# Substitutions in a nanobody against the biotin carboxyl carrier protein

## The two chains and the site

The target is the biotin carboxyl carrier protein of acetyl-CoA carboxylase from *Prauserella*, possibly one domain of it. The binder is a nanobody of 113 residues, numbered sequentially along the chain.

Target sequence: MATIKATMPGVFYRCPSPGAEPYVAEGSDVSEGQTIALIEVMKTFNEVKAEVSGTVTKFLIADGDEVSMGQDIMEVDGA

Starting nanobody: QVQLQESGGGLVQAGGSLRLSCAASGNTDSLANVGWYRQAPGKEREFVAAILDSGSTYYADSVKGRFTISRDNAKNTVYLQMNSLKPEDTAVYYCASGYVRYWGQGTQVTVSS

Predicted starting complex, target first:
Amino acid sequence: MATIKATMPGVFYRCPSPGAEPYVAEGSDVSEGQTIALIEVMKTFNEVKAEVSGTVTKFLIADGDEVSMGQDIMEVDGA
Amino acid sequence: QVQLQESGGGLVQAGGSLRLSCAASGNTDSLANVGWYRQAPGKEREFVAAILDSGSTYYADSVKGRFTISRDNAKNTVYLQMNSLKPEDTAVYYCASGYVRYWGQGTQVTVSS
């Protein structure tokens, strides 16, 4: 079991745009290098990439909430 | 203080094509995370397509394969190419930027049978 961590501080989003499908859902598989979320920093929207492969078990941050650098954002099983 | 202006709407027969444009006035970050949305009479506004700063694109299932979103950074403009139009595509189309912080005024697209 591993976690994915925020690589920058900012506002966390699960979708590429409001109303679009989320990048990933709990219970879904992710692959290393796959976009899993966005972090907005000073009006720039940065894609967050999975650093490991596995199954997403839990989001640790709510959509639209602020994150700090190094904060855990997602649990991944089977990595 | 971002101003967005849509253009390119109009009346077209089913099976036809239109290209919508979303131009920004203002000088910084004006087209960051751009989405197209549409609202048909009596319905709620719905997501159509988005393009990120990276160039990654996303589409609603109802338009995949028919619509293409693109960006011309030199012109500070985002386009929505709409092909194989159907009557159910009739709506006012809005562009939005900054994760829907700024909205244009909309352009009418009408697809007749």
């Amino acid at each position: 079991m591993a976690t994915i961590k925020a690589t920058m501080p900012g506002v966390f989003y699960r979708c590429p745009s409001p109303g679009a499908e989320p990048y990933v859902a709990e219970g879904s598989d992710v692959s290393e290098g796959q976009t899993i979320a966005l972090i907005e920093v000073m009006k720039t929207f940065n894609e967050v990439k999975a650093e490991v492969s596995g199954t997403v078990t839990k989001f640790l941050i709510a959509d639209g909430d602020e994150v700090s650098m190094g904060q855990d954002i997602m649990e991944v099983d089977g990595a | 203080q971002v101003q967005l202006q849509e253009s390119g709407g109009g009346l077209v027969q089913a099976g036809g094509s239109l290209r919508l444009s979303c131009a920004a006035s203002g000088n910084t970050d004006s087209l960051a995370n751009v989405g197209w949305y549409r609202q048909a009479p009596g319905k709620e506004r719905e997501f159509v397509a988005a393009i990120l700063d990276s160039g990654s694109t996303y589409y609603a299932d109802s338009v995949k394969g028919r619509f293409t979103i693109s960006r011309d950074n030199a012109k500070n403009t985002v386009y929505l190419q709409m092909n194989s139009l159907k009557p159910e595509d009739t709506a006012v189309y809005y562009c939005a930027s900054g994760y829907v912080r700024y909205w244009g005024q909309g352009t009418q697209v009408t697809v007749s049978s």

Structures and outcomes alike are computed: every effect on binding given here comes from a structure prediction model, not from a laboratory test.

The site combines a loop, C15 to A20, with strand residues Y13, L38, E40, T44, F45 and E47, and with Y23, M42 and K43 nearby. It is largely nonpolar, with acidic E40 and E47 and basic K43 around it. In the starting nanobody, Y99 of CDR3 lies against Y13, S17, P18 and F45 and hydrogen-bonds to the backbone of C15. R101 pairs with E40, L52 covers L38 and E47, and S54, S56 and Y58 complete the CDR2 side. Framework residues Y37 and F47 hold the loop around S17.

Each mutant below is built on the best design so far, and its substitutions are kept only if it is predicted to bind better.

## N33R/S54P

N33 hydrogen-bonds to the backbone of the target's P16 and touches F45; S54 hydrogen-bonds to E47. The mutant puts a long, charged arginine at 33 and a proline at 54.

N33R/S54P is predicted to make binding much weaker, and the starting design stands. The model no longer places the complex reliably, so no new contacts can be read. Proline cannot replace the serine hydroxyl, and arginine's bulk and charge probably suit the space by F45 poorly.

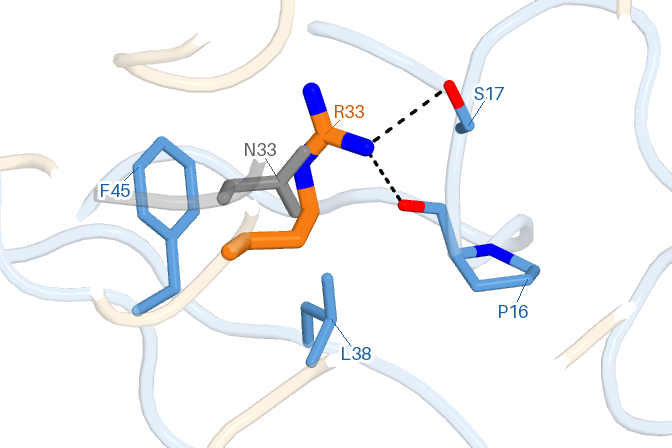
Close-up of N33R, with the old side chain in gray, the new one in orange and target residues P16, S17, L38 and F45 in blue. These views use one predicted model apiece and draw its polar contacts as dashes; the text goes by what most predictions agree on, which may be fewer bonds.

## L52F/S56A

L52 rests against the target's L38 and E47, and S56 hydrogen-bonds to E47. Here L52 gains an aromatic ring and S56 loses its hydroxyl.

For the L52F/S56A mutant, we'd expect binding to be far weaker than that of the best design so far, which is unchanged. The predicted interface is too uncertain to interpret. The larger ring may fit badly, and alanine cannot make the serine's hydrogen bond; the pair does not separate the two.

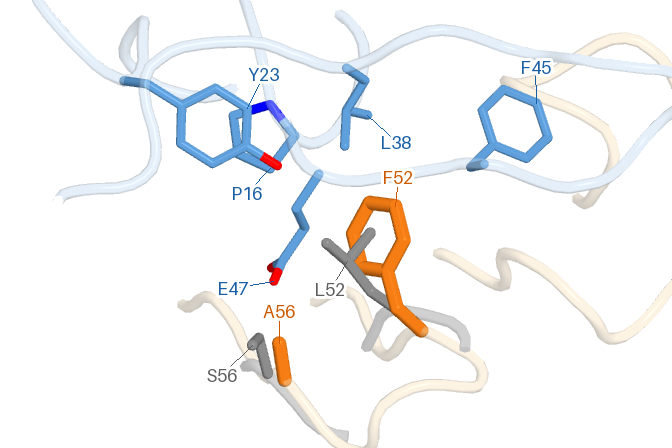
Close-up of L52F and S56A beside target residues P16, Y23, L38, F45 and E47.

## A50I/Y99F

A50 only grazes the target's S17, whereas Y99 is the central CDR3 contact. The mutant enlarges A50 and removes just the hydroxyl of Y99.

The short version for A50I/Y99F: likely much worse binding, so it is dropped. This time the contacts are readable. I50 reaches P16 and S17, and F99 keeps its neighbors and adds P16, but the hydrogen bond to C15 is gone. Contacts from A32 to F45, N33 to P16 and L52 to L38 also disappear. The missing hydroxyl is a likely contributor, though the bulk at 50 may matter too.

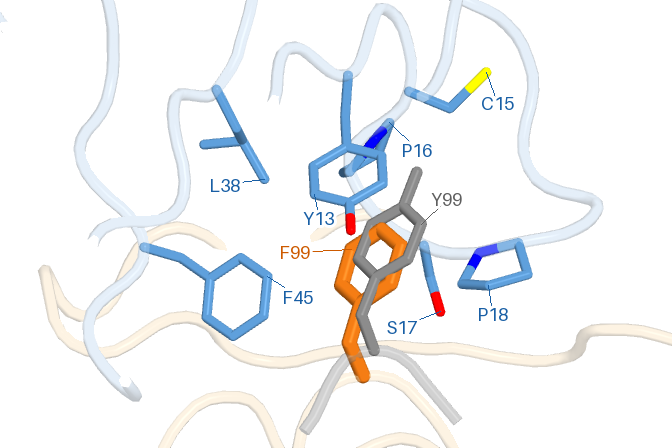
Close-up of Y99F beside target residues Y13, C15, P16, S17, P18, L38 and F45.

## G35Y/G98S

Both glycines sit at the edge of contact, G35 near the target's S17 and G98 near F45. Each receives a side chain, a large one at 35 and a small one at 98.

Next to the best design so far, the G35Y/G98S mutant is predicted to bind the target much worse, and it is set aside. No trustworthy arrangement emerges. A tyrosine where there was no side chain at all probably crowds the interface.

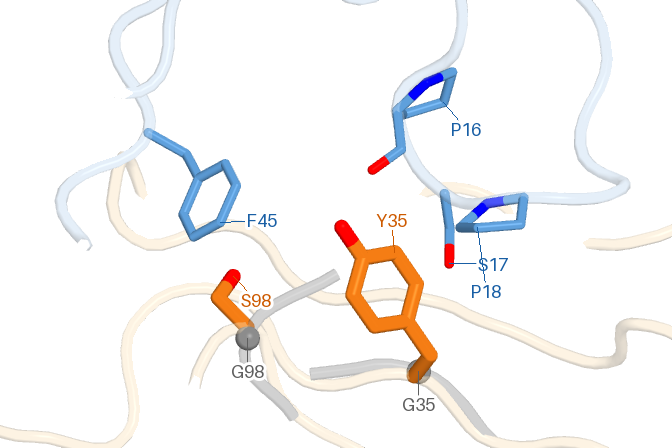
Close-up of G35Y and G98S, laid onto the earlier design's pose, with target residues P16, S17, P18 and F45.

## G35L/Y99F

G35 is changed again, now to a nonpolar leucine, together with the Y99F substitution seen above.

Judged against the best design so far, G35L/Y99F is predicted to confer greatly diminished binding, and the best design stays as it was. The contacts cannot be read with confidence. Added bulk at 35 and the lost hydroxyl at 99 are both plausible causes.

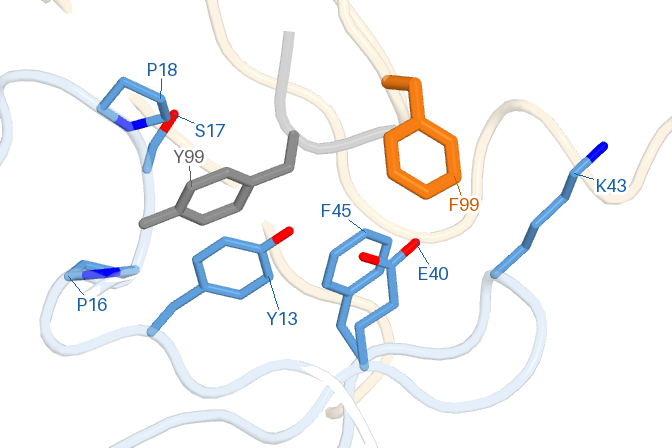
Close-up of Y99F, laid onto the earlier design's pose, with target residues Y13, P16, S17, P18, E40, K43 and F45.

## L52F/Y99R

Phenylalanine returns at 52, facing L38 and E47, while Y99 becomes a long, positively charged arginine.

L52F/Y99R is predicted to make binding much weaker and is not carried forward. The model finds no dependable interface. Arginine lacks the aromatic ring that lies among Y13, P18 and F45, and its charge likely sits poorly there.

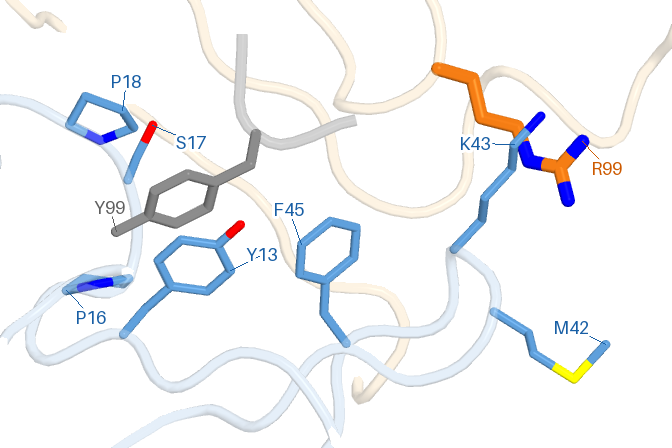
Close-up of Y99R, laid onto the earlier design's pose, with target residues Y13, P16, S17, P18, M42, K43 and F45.

## L52Y/Y99L

L52 becomes a tyrosine, large and polar at its tip, and Y99 becomes a leucine, which is nonpolar but not aromatic.

For the L52Y/Y99L mutant, we'd expect binding to be far weaker than that of the best design so far, which remains in place. Its contacts are not resolved. Leucine offers neither the ring nor the hydroxyl of Y99, a probable part of the loss.

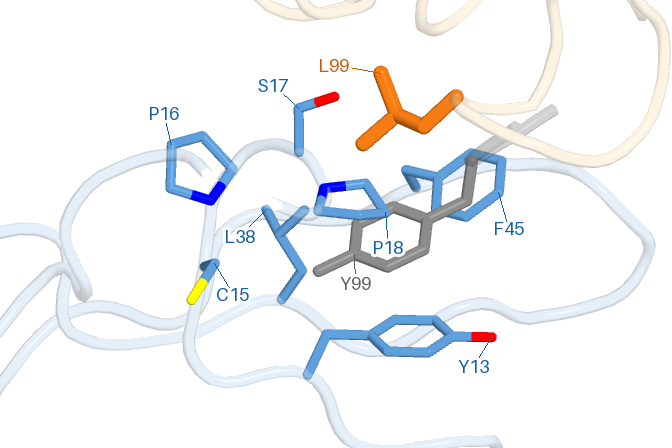
Close-up of Y99L, laid onto the earlier design's pose, with target residues Y13, C15, P16, S17, P18, L38 and F45.

## N33G/S54V

This mutant strips the side chain from N33, which bonds to P16, and replaces S54, which bonds to E47, with nonpolar valine.

The short version for N33G/S54V: likely no change, so the best design is retained. G33 and V54 keep only marginal contact with F45 and E47. Elsewhere, the binder's D53 now hydrogen-bonds to the backbone of F45, and Y58 to E47. These new bonds may offset the lost ones.

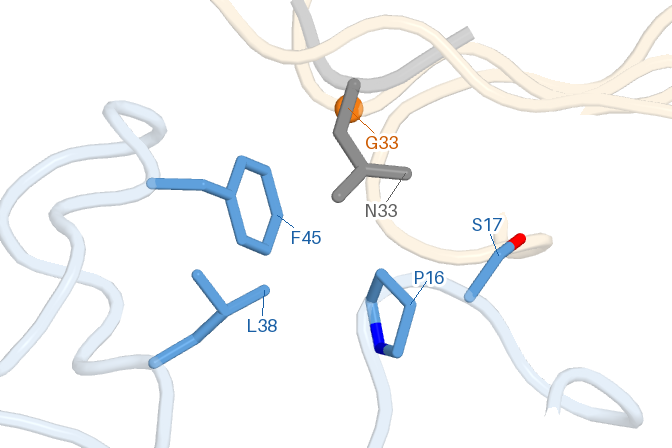
Close-up of N33G beside target residues P16, S17, L38 and F45.

## D29S/Y99N

D29 lies against the target's K43, its opposite in charge. Serine removes that charge, and asparagine at 99 is small and polar.

Next to the best design so far, the D29S/Y99N mutant is predicted to bind the target much worse, and it is discarded. The interface is not reliably modelled. Asparagine probably cannot fill the space that Y99's ring occupies; the part played by D29S is unclear.

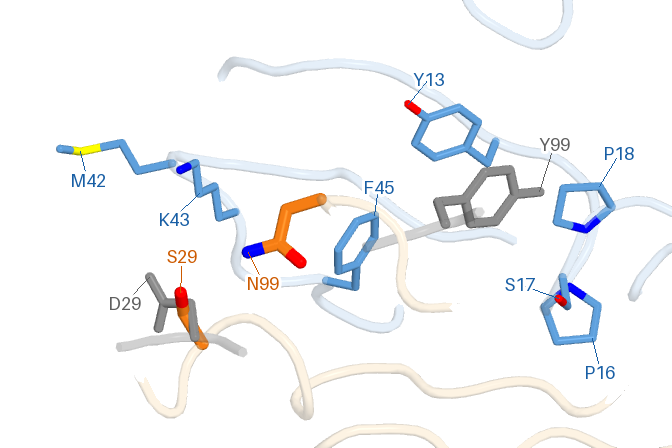
Close-up of Y99N and D29S, laid onto the earlier design's pose, with target residues Y13, P16, S17, P18, M42, K43 and F45.

## V100Y/Y102V

V100 rests against the target's P18, while Y102 has no lasting contact with the target. The mutant enlarges the first and shrinks the second.

Judged against the best design so far, V100Y/Y102V is predicted to confer greatly diminished binding, and nothing is carried forward. No contacts can be assigned. Tyrosine may be too large beside P18, but Y102V could also contribute.

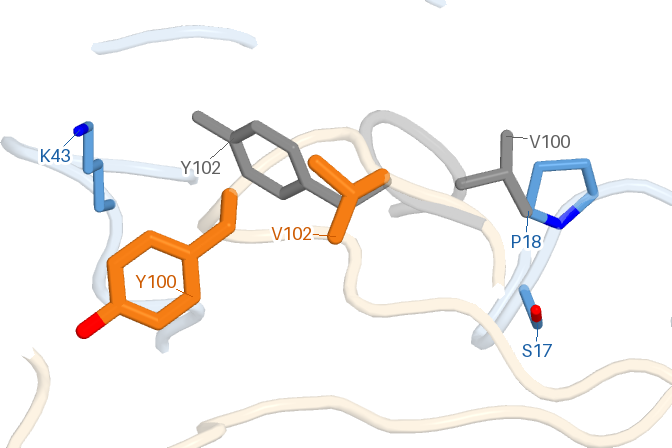
Close-up of V100Y and Y102V, laid onto the earlier design's pose, with target residues S17, P18 and K43.

## Y99D/R101K

Y99 becomes a short acid. R101, which hydrogen-bonds to Y13 and forms a salt bridge with E40, becomes lysine and so keeps its positive charge.

Y99D/R101K is predicted to make binding much weaker, leaving the best design as it was. The model gives no reliable placement. A charged aspartate is a poor substitute for an aromatic ring in a mostly nonpolar setting.

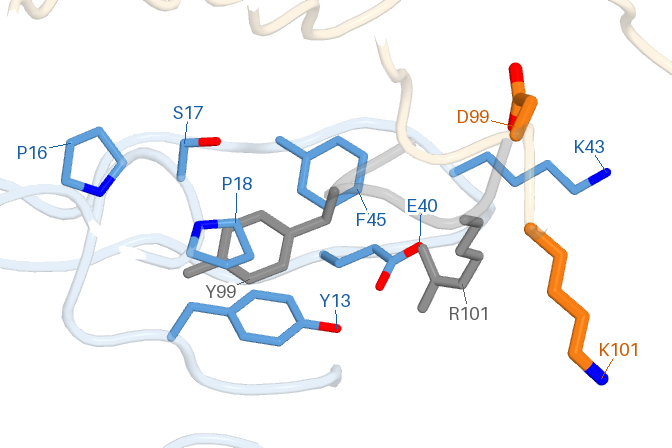
Close-up of Y99D and R101K, laid onto the earlier design's pose, with target residues Y13, P16, S17, P18, E40, K43 and F45.

## N33D/Y99D

Aspartate appears at 99 again, and also at 33, where it has nearly the size of asparagine but carries a negative charge.

For the N33D/Y99D mutant, we'd expect binding to be far weaker than that of the best design so far, and it is dropped. Its interface remains unresolved. Losing the ring at 99 is a likely cause; the charge at 33 may add to it.

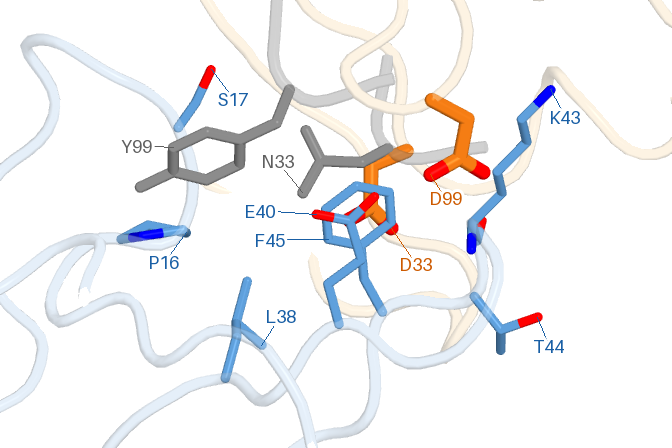
Close-up of Y99D and N33D, laid onto the earlier design's pose, with target residues P16, S17, L38, E40, K43, T44 and F45.

## D29K/L52I

D29, which touches K43, takes the opposite charge, and L52 becomes isoleucine, a nonpolar residue of the same size.

The short version for D29K/L52I: likely better binding, so both substitutions are carried forward. K29 settles on no target residue, while I52 still covers L38 and E47. D53 now touches F45 and hydrogen-bonds to its backbone, which may account for the gain. Which substitution is responsible remains open.

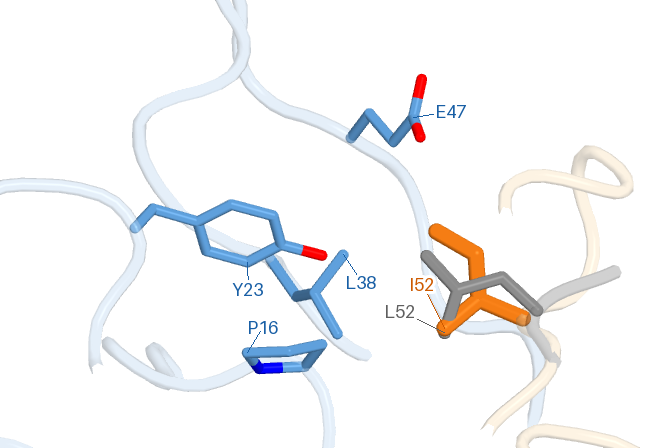
Close-up of L52I beside target residues P16, Y23, L38 and E47.

## Y58P/R101S

Y58 lies against the target's P16 and Y23 and hydrogen-bonds to Y23; R101 pairs with E40. Proline removes the ring and hydroxyl, and serine removes the positive charge.

Next to the best design so far, the Y58P/R101S mutant is predicted to bind the target much worse, so the D29K/L52I design stays. No interface is confidently predicted. Both replacements give up chemistry that matched the target, and either could be to blame.

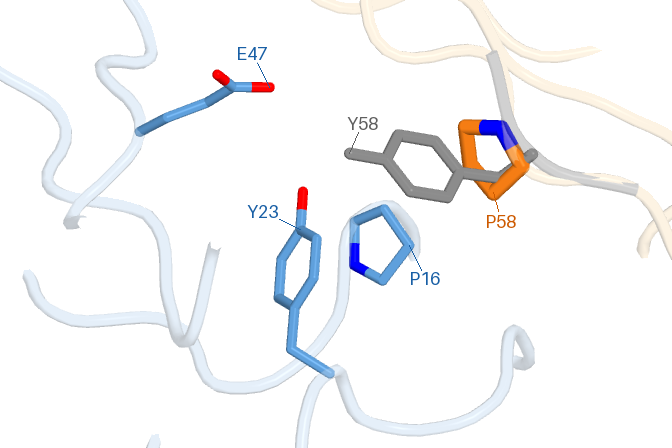
Close-up of Y58P, laid onto the earlier design's pose, with target residues P16, Y23 and E47.

## S30G/N33Q

S30 makes no stable contact with the target. N33, bonded to P16 and resting on F45, becomes glutamine, which has the same amide group on a longer side chain.

Judged against the best design so far, S30G/N33Q is predicted to confer improved binding, and both substitutions are carried forward. Q33 keeps the contacts of N33 and adds a hydrogen bond to S17. The extra reach probably helps, though a contribution from S30G cannot be excluded.

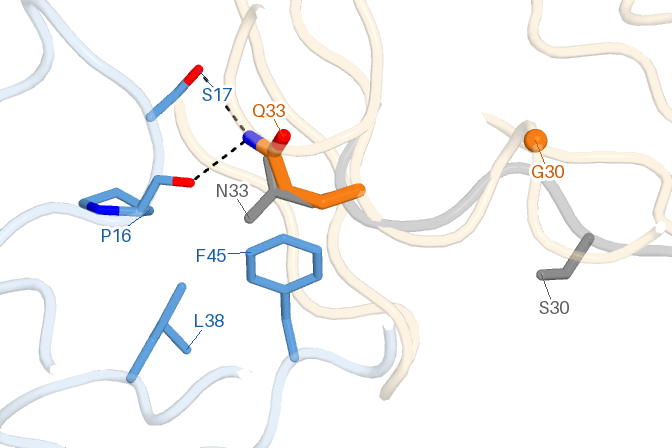
Close-up of N33Q and S30G beside target residues P16, S17, L38 and F45.

## S54K/Y102F

S54 is now only marginally in contact with E47, and Y102 with nothing on the target. Lysine brings a positive charge toward E47; phenylalanine removes a hydroxyl.

S54K/Y102F is predicted to make binding much weaker, and the S30G/N33Q design remains the best. Opposite charges at 54 and E47 might have seemed favorable, and the contacts do not explain the loss.

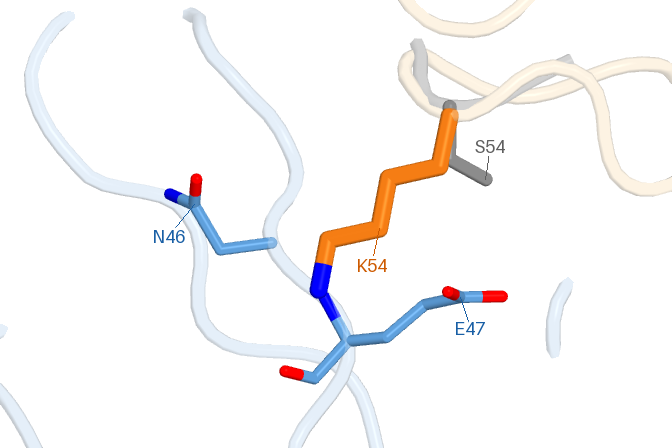
Close-up of S54K, laid onto the earlier design's pose, with target residues N46 and E47.

## D53K/Y99I

D53 touches T44 and F45 and hydrogen-bonds to the backbone of F45. It becomes a long, basic lysine, while Y99 becomes a nonpolar, non-aromatic isoleucine.

For the D53K/Y99I mutant, we'd expect binding to be far weaker than that of the best design so far, which is kept. The model offers no dependable contacts. Isoleucine lacks the ring and hydroxyl of Y99, and the reversed charge at 53 may also hurt.

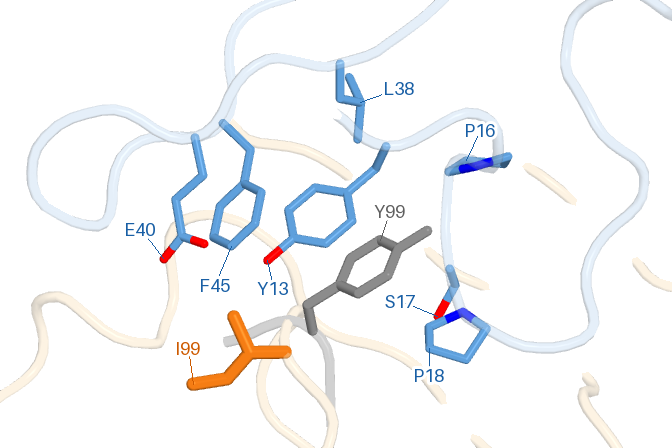
Close-up of Y99I, laid onto the earlier design's pose, with target residues Y13, P16, S17, P18, L38, E40 and F45.

## The best design overall

The best design carries D29K, S30G, N33Q and L52I, and is predicted to bind far better than the starting nanobody.

Final nanobody: QVQLQESGGGLVQAGGSLRLSCAASGNTKGLAQVGWYRQAPGKEREFVAAIIDSGSTYYADSVKGRFTISRDNAKNTVYLQMNSLKPEDTAVYYCASGYVRYWGQGTQVTVSS

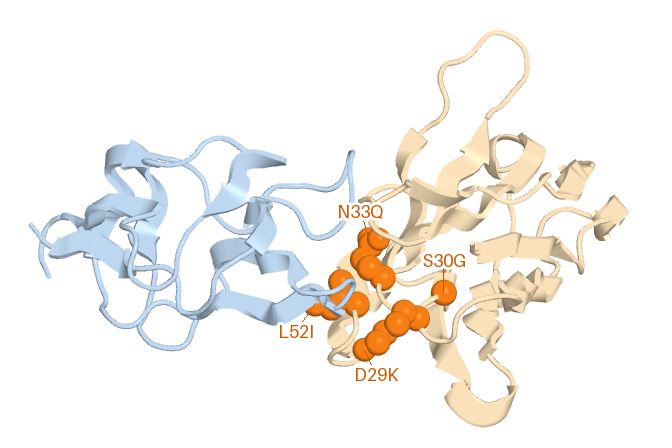
The whole final complex, with the target in pale blue, the binder in pale orange and the side chains that differ from the start as orange spheres.

## What this target wants from a binder

The predictions favor a tyrosine at 99, set among Y13, C15, S17, P18 and F45. Phenylalanine, leucine, isoleucine, asparagine, aspartate and arginine all coincide with large predicted losses. Each was paired with another substitution, so the pattern is strong but not isolated.

At 52, a medium-sized nonpolar side chain is favored against L38 and E47: leucine and isoleucine serve, while the aromatic replacements appear only in failing pairs. At 33, an uncharged amide with reach, glutamine, looks best for P16, S17 and F45. Glycine is tolerated alongside S54V, but arginine and aspartate occur only in much weaker mutants.

D53 seems worth keeping for its bond to F45, as do Y58 beside P16 and Y23 and R101 opposite E40, though none was tested alone. V100 suits P18, and S56 bonds to E47. Contact between D29 and K43 appears dispensable, since the best design has lysine there. Position 54 accepts valine in one pair, but proline and lysine are risky.

The predictions advise against adding bulk at G35, and give reason for caution at A50 and V100. Above all, they favor preserving the aromatic, hydrogen-bonding center of CDR3 and making modest, size-conscious changes around it.